# Redesigning an antibody against SH3 domain-binding glutamic acid-rich-like protein 3

The target, from teleost fish: MAILRHFPLKQQQSQIFSFLDSKKIKYQAVDITQGPSGKEEMRKKAGNPTALPPQIFNGDKYCGDFSAFYEAVEAGKGEAFFKL

The starting antibody Fv, each chain numbered sequentially: VH: EVQLVQSGAEVKKPGASVKVSCKASGYTFTFHVMHWVRQAPGQGLEWIGYIREFDGKTTYRRKFQGRVTMTADTSTSTVYMELSSLRSEDTAVYYCARFLSELNLSNGSDYWGQGTLVTVSS VL: DVQVTQSPSSLSASVGDRVTITCRSSQSISSSDGGNTLSWYLHKPGKAPQLLIYEISNRFSGVPDRFSGSGSGTDFTLTISSLQPEDFATYYCQQRLDRFRTFGQGTKVEIK

Structure prediction before any mutation:
């Protein structure tokens, strides 16, 4: 199950959601604005103190950001990006 | 609705550079990528490369590597293509083109600019 | 680099004719991974190119059903089942391999 840590209403995030839906991959979208330390937790899990949402995880495994997702899709490896 | 409006025709001498602009409207600029394609007189279409508007990363056809630079200005929703060390063979109409859909990034361009004629002559 | 060759380079046809244009790639397109595919465009003088077919056989929105695409491996075909007056144009295939795109040299369809 993929976990996306995101801001609400971001257009780039809809591309990730649409890809996951089209491949029937289950995911959980975690809004970083709904917790007292959501952005801080996201950055800690990504291992990057300046990381910007969205950040994609599979459990504890870090998959990448939107740019990394897009590169994987460009290379025909979009499903592999999610480390399923 | 969706419009890609390119800068006007240019006449250049060999060895000069040209910078063509493509202003986008009617969609979320950073949601897409922009391709550039040219057609020389009497020739077919030739793909040059693309820029990812959301992070500025580029991919160029090997033939153009080292002579082409693409940039994007998100504040004005405009992409630029600069071609340097111009030769007479670079005389062509240059098109910007938006990709078909966000997740079918590989599958062609659904909106094109009107084209910009660049003429290289001595 | 991938090389893409169209055949024929030009043809003459009448309204109502069935027209077949082929596109051959120097590298096999095996479609299961999504990083390698082929599309078809129509281009008229003084106008921007128009997308006809994407992902080998899918018609773009608004494209008449007389246009169809097929093929696999290295060989691909655009078919116009009954040529109309507005179909006289130059047709291009374009292959995608990962990040890179390559157009065929074009096929000019002229009125006989």
């Amino acid at each position: 199950m993929a976990i996306l840590r995101h801001f609400p209403l971001k257009q780039q995030q809809s591309q990730i959601f649409s890809f996951l839906d089209s491949k029937k991959i289950k995911y959980q979208a975690v809004d970083i604005t709904q917790g007292p330390s959501g952005k801080e937790e996201m950055r800690k899990k990504a291992g990057n103190p300046t990381a910007l949402p969205p950040q994609i995880f599979n459990g504890d495994k870090y998959c990448g950001d939107f740019s990394a997702f897009y590169e994987a899709v460009e290379a025909g490896k979009g499903e592999a990006f999610f480390k399923l | 609705e969706v419009q890609l409006v390119q800068s006007g025709a240019e006449v250049k001498k060999p060895g000069a550079s040209v910078k063509v602009s493509c202003k986008a409207s009617g969609y979320t600029f950073t949601f897409h990528v922009m391709h550039w394609v040219r057609q020389a007189p009497g020739q077919g279409l030739e793909w040059i490369g693309y820029i990812r508007e959301f992070d500025g990363k580029t991919t160029y056809r090997r033939k153009f590597q080292g002579r082409v630079t693409m940039t994007a200005d998100t504040s004005t929703s405009t992409v630029y293509m600069e071609l340097s060390s111009l030769r007479s063979e670079d005389t062509a109409v240059y098109y910007c083109a938006r990709f078909l859909s966000e997740l079918n990034l590989s599958n062609g361009s659904d909106y094109w600019g009107q084209g910009t004629l660049v003429t290289v002559s001595s | 680099d991938v090389q893409v060759t169209q055949s024929p380079s030009s043809l003459s046809a009448s309204v109502g004719d069935r027209v077949t244009i082929t596109c051959r790639s120097s590298q096999s397109i095996s479609s299961s991974d999504g990083g390698n595919t082929l599309s078809w465009y129509l281009h008229k003088p003084g106008k921007a190119p128009q997308l006809l077919i994407y992902e080998i056989s899918n018609r773009f929105s608004g494209v008449p059903d007389r246009f169809s695409g097929s093929g696999s491996g290295t060989d691909f075909t655009l078919t116009i089942s009954s040529l109309q007056p507005e179909d006289f144009a130059t047709y291009y295939c374009q292959q995608r391999l990962d990040r890179f795109r390559t157009f065929g040299q074009g096929t000019k369809v002229e009125i006989k």

All structures and binding changes here are computed predictions, not laboratory measurements.

## Heavy-chain F31L and light-chain D98S

The starting antibody cannot be placed reliably on the target, so the contacts of its Phe31 (CDR-H1) and Asp98 (CDR-L3) are unknown. Might this variant be expected to bind more poorly?

Prediction: No, it should bind better, and it becomes the baseline for further changes. Leu31 rests against target Gln11, Gln12 and Gln15, and Ser98 against target Ala75. Removing a negative charge near target Glu74 may help, though this variant cannot separate the two substitutions.

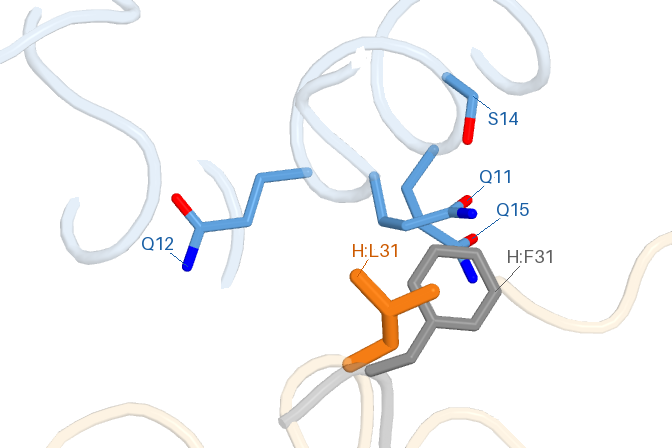
Heavy-chain F31L, with the old side chain gray, the new one orange, and target Gln11, Gln12, Ser14 and Gln15 blue. Only one of the repeated predictions is pictured each time, with dashes for its possible hydrogen bonds; the discussion ignores those that don't recur across predictions.

## Heavy-chain T28P and R52W

Thr28 in CDR-H1 touches target Gln11, while Arg52 in CDR-H2 lies against target Tyr70 and forms a salt bridge with Glu71. Do T28P and R52W make the antibody stickier?

Prediction: No, far less sticky, and the baseline stays. No dependable bound structure emerges. Losing the charge pair is a plausible cause, but proline could also distort CDR-H1.

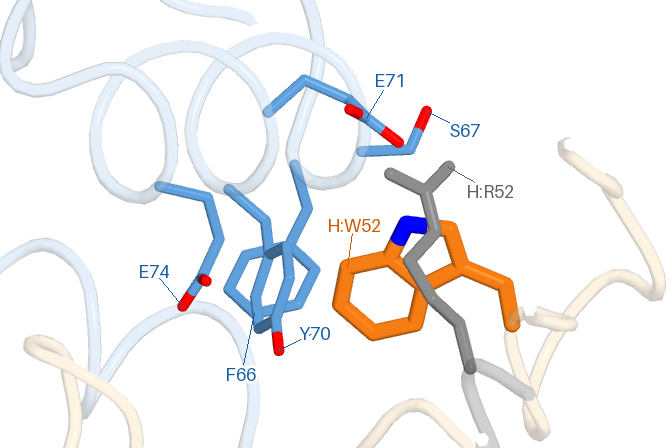
Heavy-chain R52W with target Phe66, Ser67, Tyr70, Glu71 and Glu74.

## Light-chain R96S

Arg96 in CDR-L3 hydrogen-bonds to the backbone of target Glu74. Claim: the R96S variant binds better than the baseline. Agree or disagree?

Prediction: Disagree; it should bind worse, so arginine stays. Serine finds no lasting contact, probably because it is too short, and heavy-chain Glu102 loses its salt bridge with target Lys23.

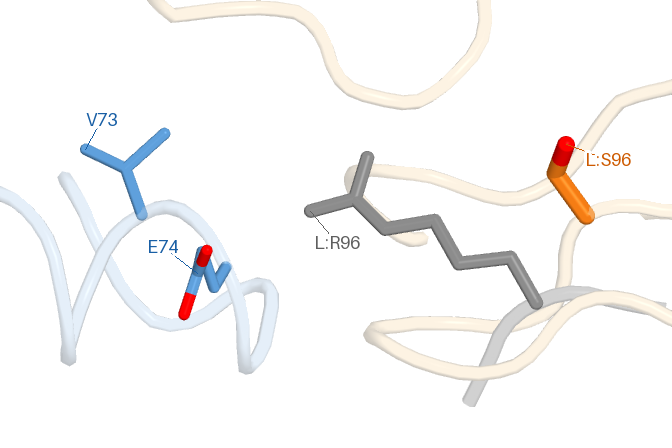
Light-chain R96S with target Val73 and Glu74.

## Heavy-chain F54W and L105F

Phe54 in CDR-H2 sits against target Phe66, Ser67 and Tyr70, while Leu105 in CDR-H3 only grazes target Ser22. What would you expect from F54W with L105F?

Prediction: Stronger binding, probably, and both substitutions join the baseline. Trp54 keeps the same partners and adds a hydrogen bond to Ser67, something a phenylalanine ring cannot offer. Phe105 makes no lasting contact, so tryptophan is the likelier contributor, though it is not tested alone. Meanwhile, heavy-chain Tyr50 moves its hydrogen bond from target Glu74 to Glu71, and light-chain Arg96 gains a salt bridge with Glu74.

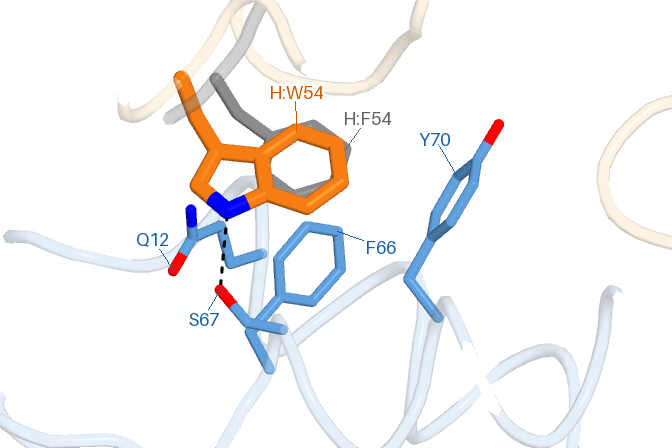
Heavy-chain F54W with target Gln12, Phe66, Ser67 and Tyr70.

## Heavy-chain W54K and E102Y

Trp54 covers target Phe66, Ser67 and Tyr70. Glu102 in CDR-H3 pairs with target Lys23 and touches Val73. After W54K and E102Y, does the antibody bind more or less avidly?

Prediction: Less avidly, it seems, and neither is kept. The antibody shifts, with Lys54 pairing with target Asp65 and touching Ser67, and Tyr102 meeting target Phe19. These contacts apparently fail to repay the lost aromatic packing and Lys23 salt bridge.

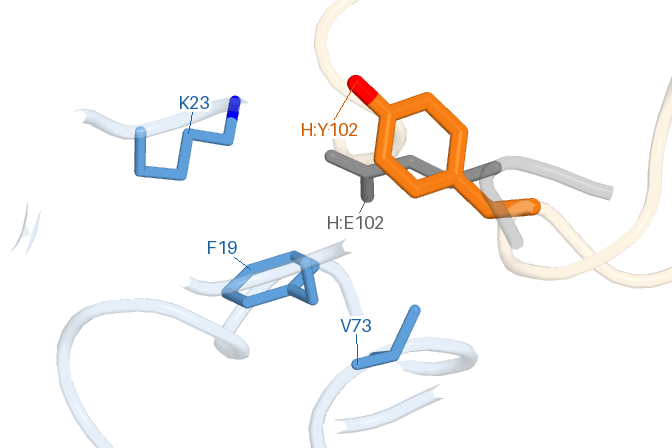
Heavy-chain E102Y with target Phe19, Lys23 and Val73.

## Heavy-chain E102P

Glu102, still contacting target Lys23 and Val73, now changes alone. Might the E102P variant be expected to bind more poorly?

Prediction: No, it should bind better, and it becomes the baseline. Pro102 gives up the salt bridge and settles against target Tyr70 and Glu74. Heavy-chain Tyr50 returns to Glu74, which loses its salt bridge with light-chain Arg96. Proline may steady the loop while removing a negative charge near an acidic helix.

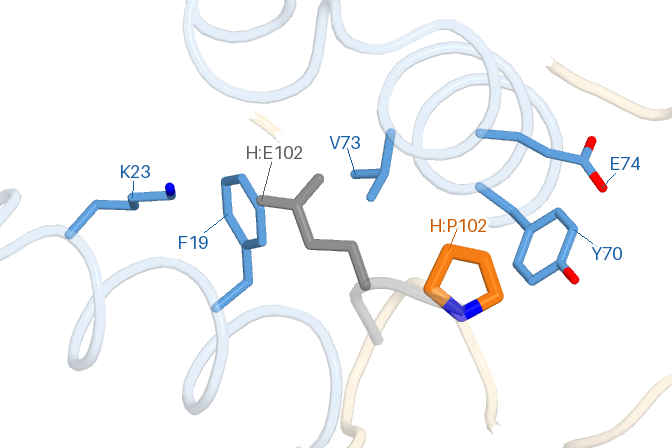
Heavy-chain E102P with target Phe19, Lys23, Tyr70, Val73 and Glu74.

## Heavy-chain R52N and P102I

Arg52 touches target Tyr70 and pairs with Glu71, while Pro102 meets target Tyr70 and Glu74. Do R52N and P102I make the antibody stickier?

Prediction: No, far less sticky, so both are dropped. Ile102 contacts target Val73 and Glu74, with a backbone hydrogen bond to the latter, but Asn52 merely brushes target Ser67. The missing Glu71 salt bridge and a looser CDR-H3 could both contribute.

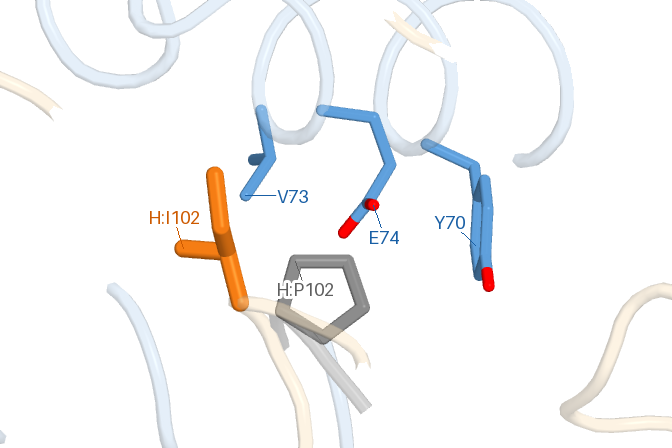
Heavy-chain P102I with target Tyr70, Val73 and Glu74.

## Heavy-chain R52W and W54Y

Both CDR-H2 residues touch target Tyr70, with Arg52 also engaging Glu71, and Trp54 engaging Phe66 and Ser67. Claim: the R52W and W54Y variant binds better than the baseline. Agree or disagree?

Prediction: Disagree; it should bind far worse, and the baseline stands. As with the earlier variant containing R52W, no reliable complex forms in the model. That casts suspicion on a bulky, uncharged ring at position 52, without clearing Tyr54.

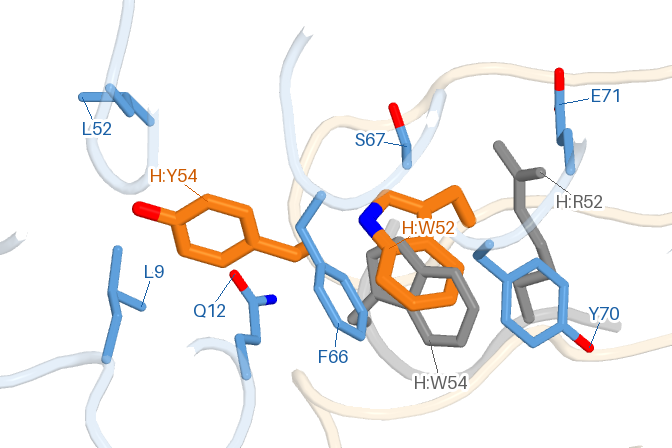
Heavy-chain R52W and W54Y with target residues including Phe66, Ser67, Tyr70 and Glu71.

## Light-chain S98D

Ser98 only skims target Glu74 and Ala75. What would you expect if S98D restored the original aspartate?

Prediction: Weaker binding, likely, so serine stays. Asp98 makes the same faint contacts, and light-chain Arg101 even gains a salt bridge with Glu74, so contacts alone do not explain the decline. Repulsion between Asp98 and Glu74 is a reasonable guess.

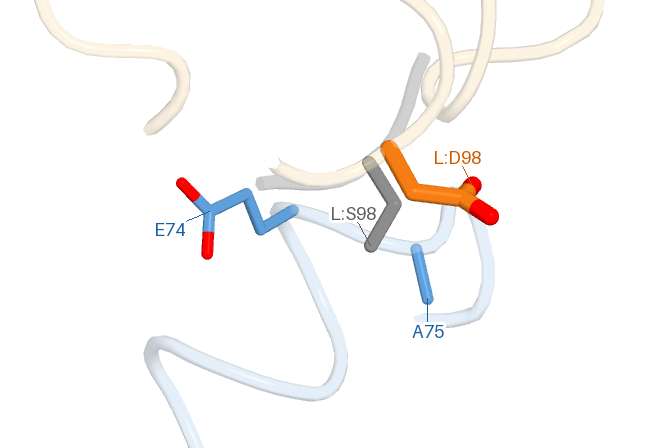
Light-chain S98D with target Glu74 and Ala75.

## Heavy-chain R52L and light-chain S31N

Arg52 contacts target Tyr70 and Glu71, while Ser31 in CDR-L1 scarcely reaches target Gly76. After R52L and S31N, does the antibody bind more or less avidly?

Prediction: Less avidly, it seems, and neither is kept. Leu52 lies against target Ser67 and Tyr70, and Asn31 has no stable partner. Nonpolar packing appears to be an incomplete replacement for the Glu71 salt bridge, although Asn31 may share the blame.

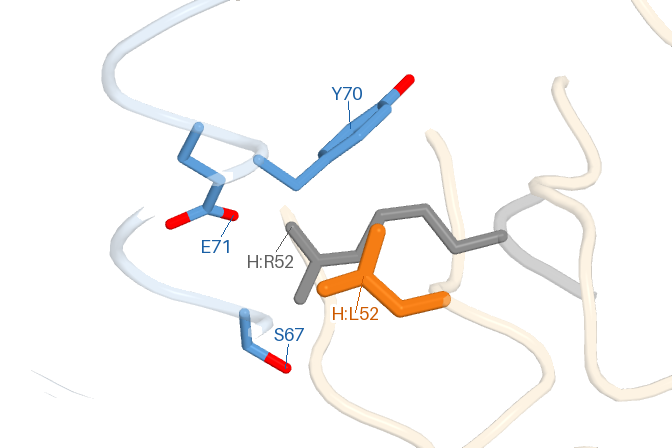
Heavy-chain R52L with target Ser67, Tyr70 and Glu71.

## Light-chain S98M and R99Y

In CDR-L3, Ser98 grazes target Glu74 and Ala75, and Arg99 leans on Glu74. Might the S98M and R99Y variant be expected to bind more poorly?

Prediction: Yes, poorer binding is expected, and the baseline holds. Met98 meets Ala75, while Tyr99 spreads over target Tyr70, Glu71 and Glu74 and hydrogen-bonds to Glu71. However, heavy-chain Tyr50 loses Glu74. That loss, or the removal of a positive charge beside the glutamates, may outweigh the new contacts.

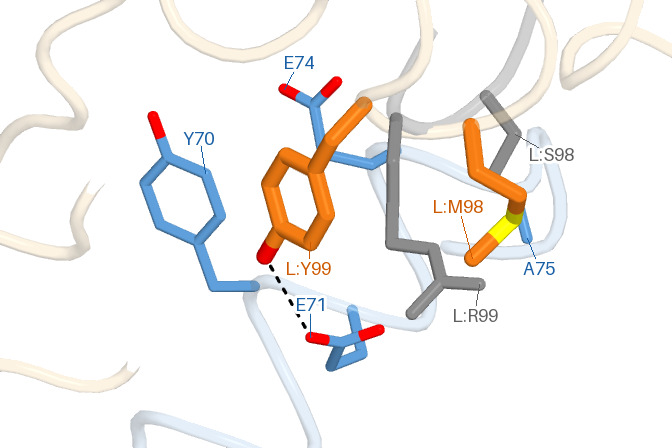
Light-chain S98M and R99Y with target Tyr70, Glu71, Glu74 and Ala75.

## Heavy-chain W54E

Trp54 rests on target Phe66 and Tyr70 and hydrogen-bonds to Ser67. Does W54E make the antibody stickier?

Prediction: No, far less sticky, so tryptophan stays. Glu54 trades those contacts for a hydrogen bond to target Gln12. Together with the lysine variant, this suggests that the aromatic patch prefers a broad ring to either charge.

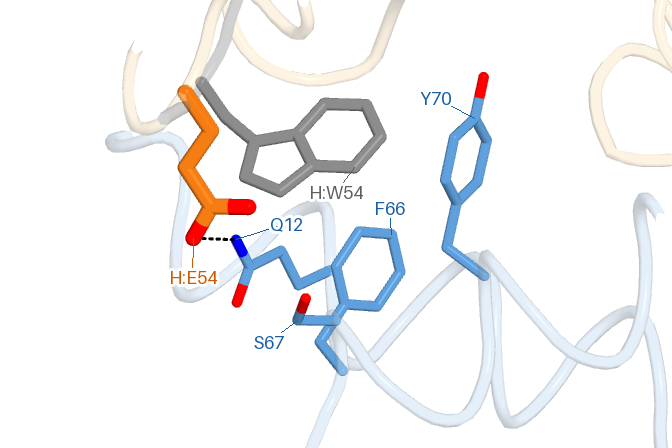
Heavy-chain W54E with target Gln12, Phe66, Ser67 and Tyr70.

## Heavy-chain L31T

Leu31 nestles against target Gln11 and Gln12. Claim: the L31T variant binds better than the baseline. Agree or disagree?

Prediction: Disagree; it should bind far worse, and leucine stays. Thr31 keeps Gln11 and gains a backbone hydrogen bond to target Gln15, but the antibody shifts and heavy-chain Leu103 loses target Phe66 and Val73. Leucine's shape at position 31 may help seat the wider interface.

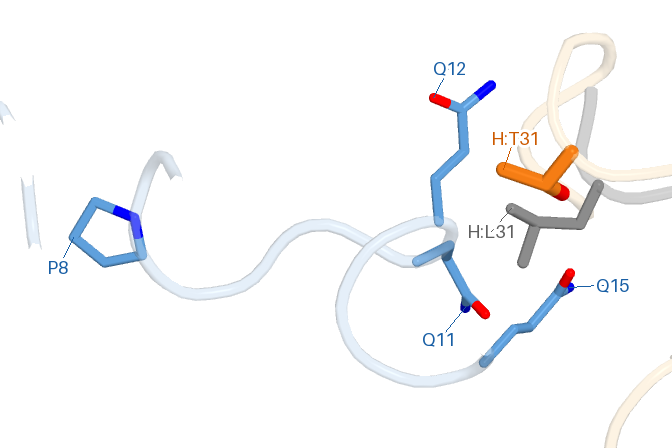
Heavy-chain L31T with target Pro8, Gln11, Gln12 and Gln15.

## Heavy-chain V33I and light-chain S98T

Val33 in CDR-H1 touches target Tyr70, and Ser98 brushes target Glu74 and Ala75. What would you expect from V33I and S98T, each adding one carbon?

Prediction: Weaker binding, likely, and both are dropped. Ile33 still meets Tyr70 and Thr98 rests on Ala75, but heavy-chain Tyr50 loses Glu74. The extra bulk may nudge neighboring residues out of place.

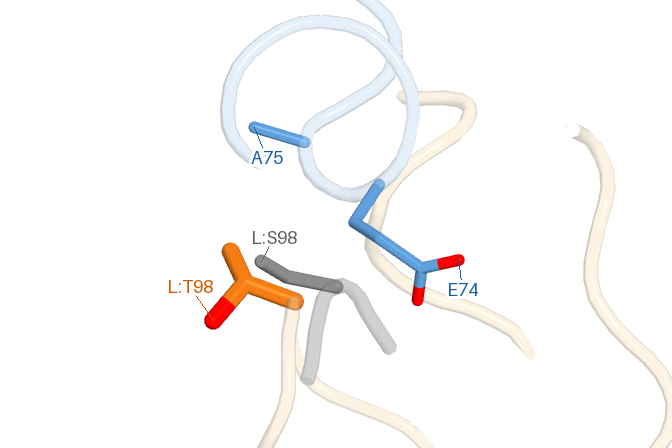
Light-chain S98T with target Glu74 and Ala75.

## Heavy-chain T30A and D55T

Thr30 in CDR-H1 just reaches target Gln12, and Asp55 in CDR-H2 hydrogen-bonds to target Ser67. After T30A and D55T, does the antibody bind more or less avidly?

Prediction: Far less avidly, it seems, and neither is kept. The antibody has no trustworthy placement, so the cause is uncertain. Disrupting the Ser67 hydrogen bond is one candidate.

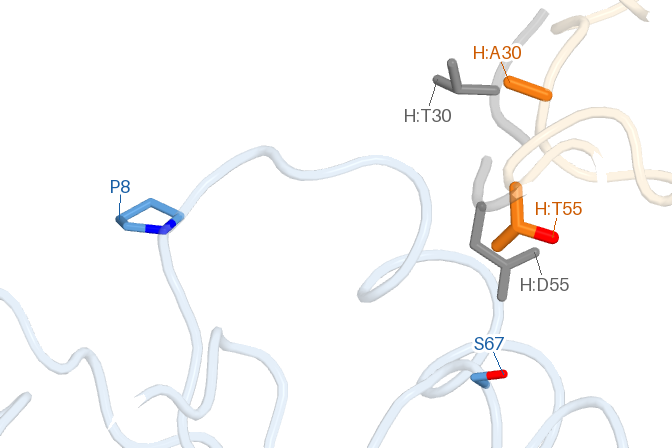
Heavy-chain T30A and D55T with target Pro8 and Ser67.

## The final design and what the target wants

The best design is the E102P variant, carrying heavy-chain F31L, F54W, E102P and L105F with light-chain D98S. It is predicted to bind far better than the starting antibody, with moderate confidence in the modelled interface.

Final sequence: VH: EVQLVQSGAEVKKPGASVKVSCKASGYTFTLHVMHWVRQAPGQGLEWIGYIREWDGKTTYRRKFQGRVTMTADTSTSTVYMELSSLRSEDTAVYYCARFLSPLNFSNGSDYWGQGTLVTVSS VL: DVQVTQSPSSLSASVGDRVTITCRSSQSISSSDGGNTLSWYLHKPGKAPQLLIYEISNRFSGVPDRFSGSGSGTDFTLTISSLQPEDFATYYCQQRLSRFRTFGQGTKVEIK

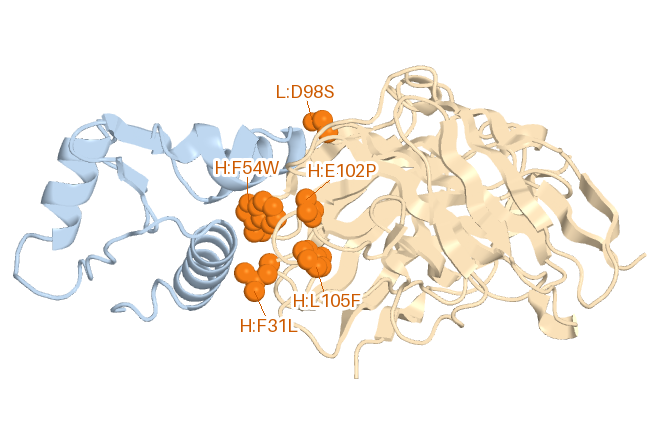
The final complex, with the target pale blue, the antibody pale orange and the changed side chains as orange spheres.

The predictions favor a binder centered on the target's helical stretch from Phe66 to Ala75. Its nonpolar surface suits a large aromatic at heavy-chain 54 and aliphatic side chains at heavy-chain Val33, Pro102 and Leu103. Leu103, though never varied, spans target Phe66, Phe69, Tyr70 and Val73. Against target Gln11 and Gln12, leucine is favored at heavy-chain 31.

The target's polar groups appear to want matching partners: positively charged heavy-chain Arg52 for Glu71, hydrogen bonds from heavy-chain Trp54 and Asp55 for Ser67, and heavy-chain Tyr50 with light-chain Arg96 and Arg99 for Glu74. Light-chain 98 fares best as a small, neutral serine.

The predictions argue against acids at heavy-chain 54 and 102 or light-chain 98, and against shortening heavy-chain Leu31 or light-chain Arg96. Every variant replacing heavy-chain Arg52 also fares worse, though each carries a second substitution. New contacts are no guarantee of a gain when they displace these partners.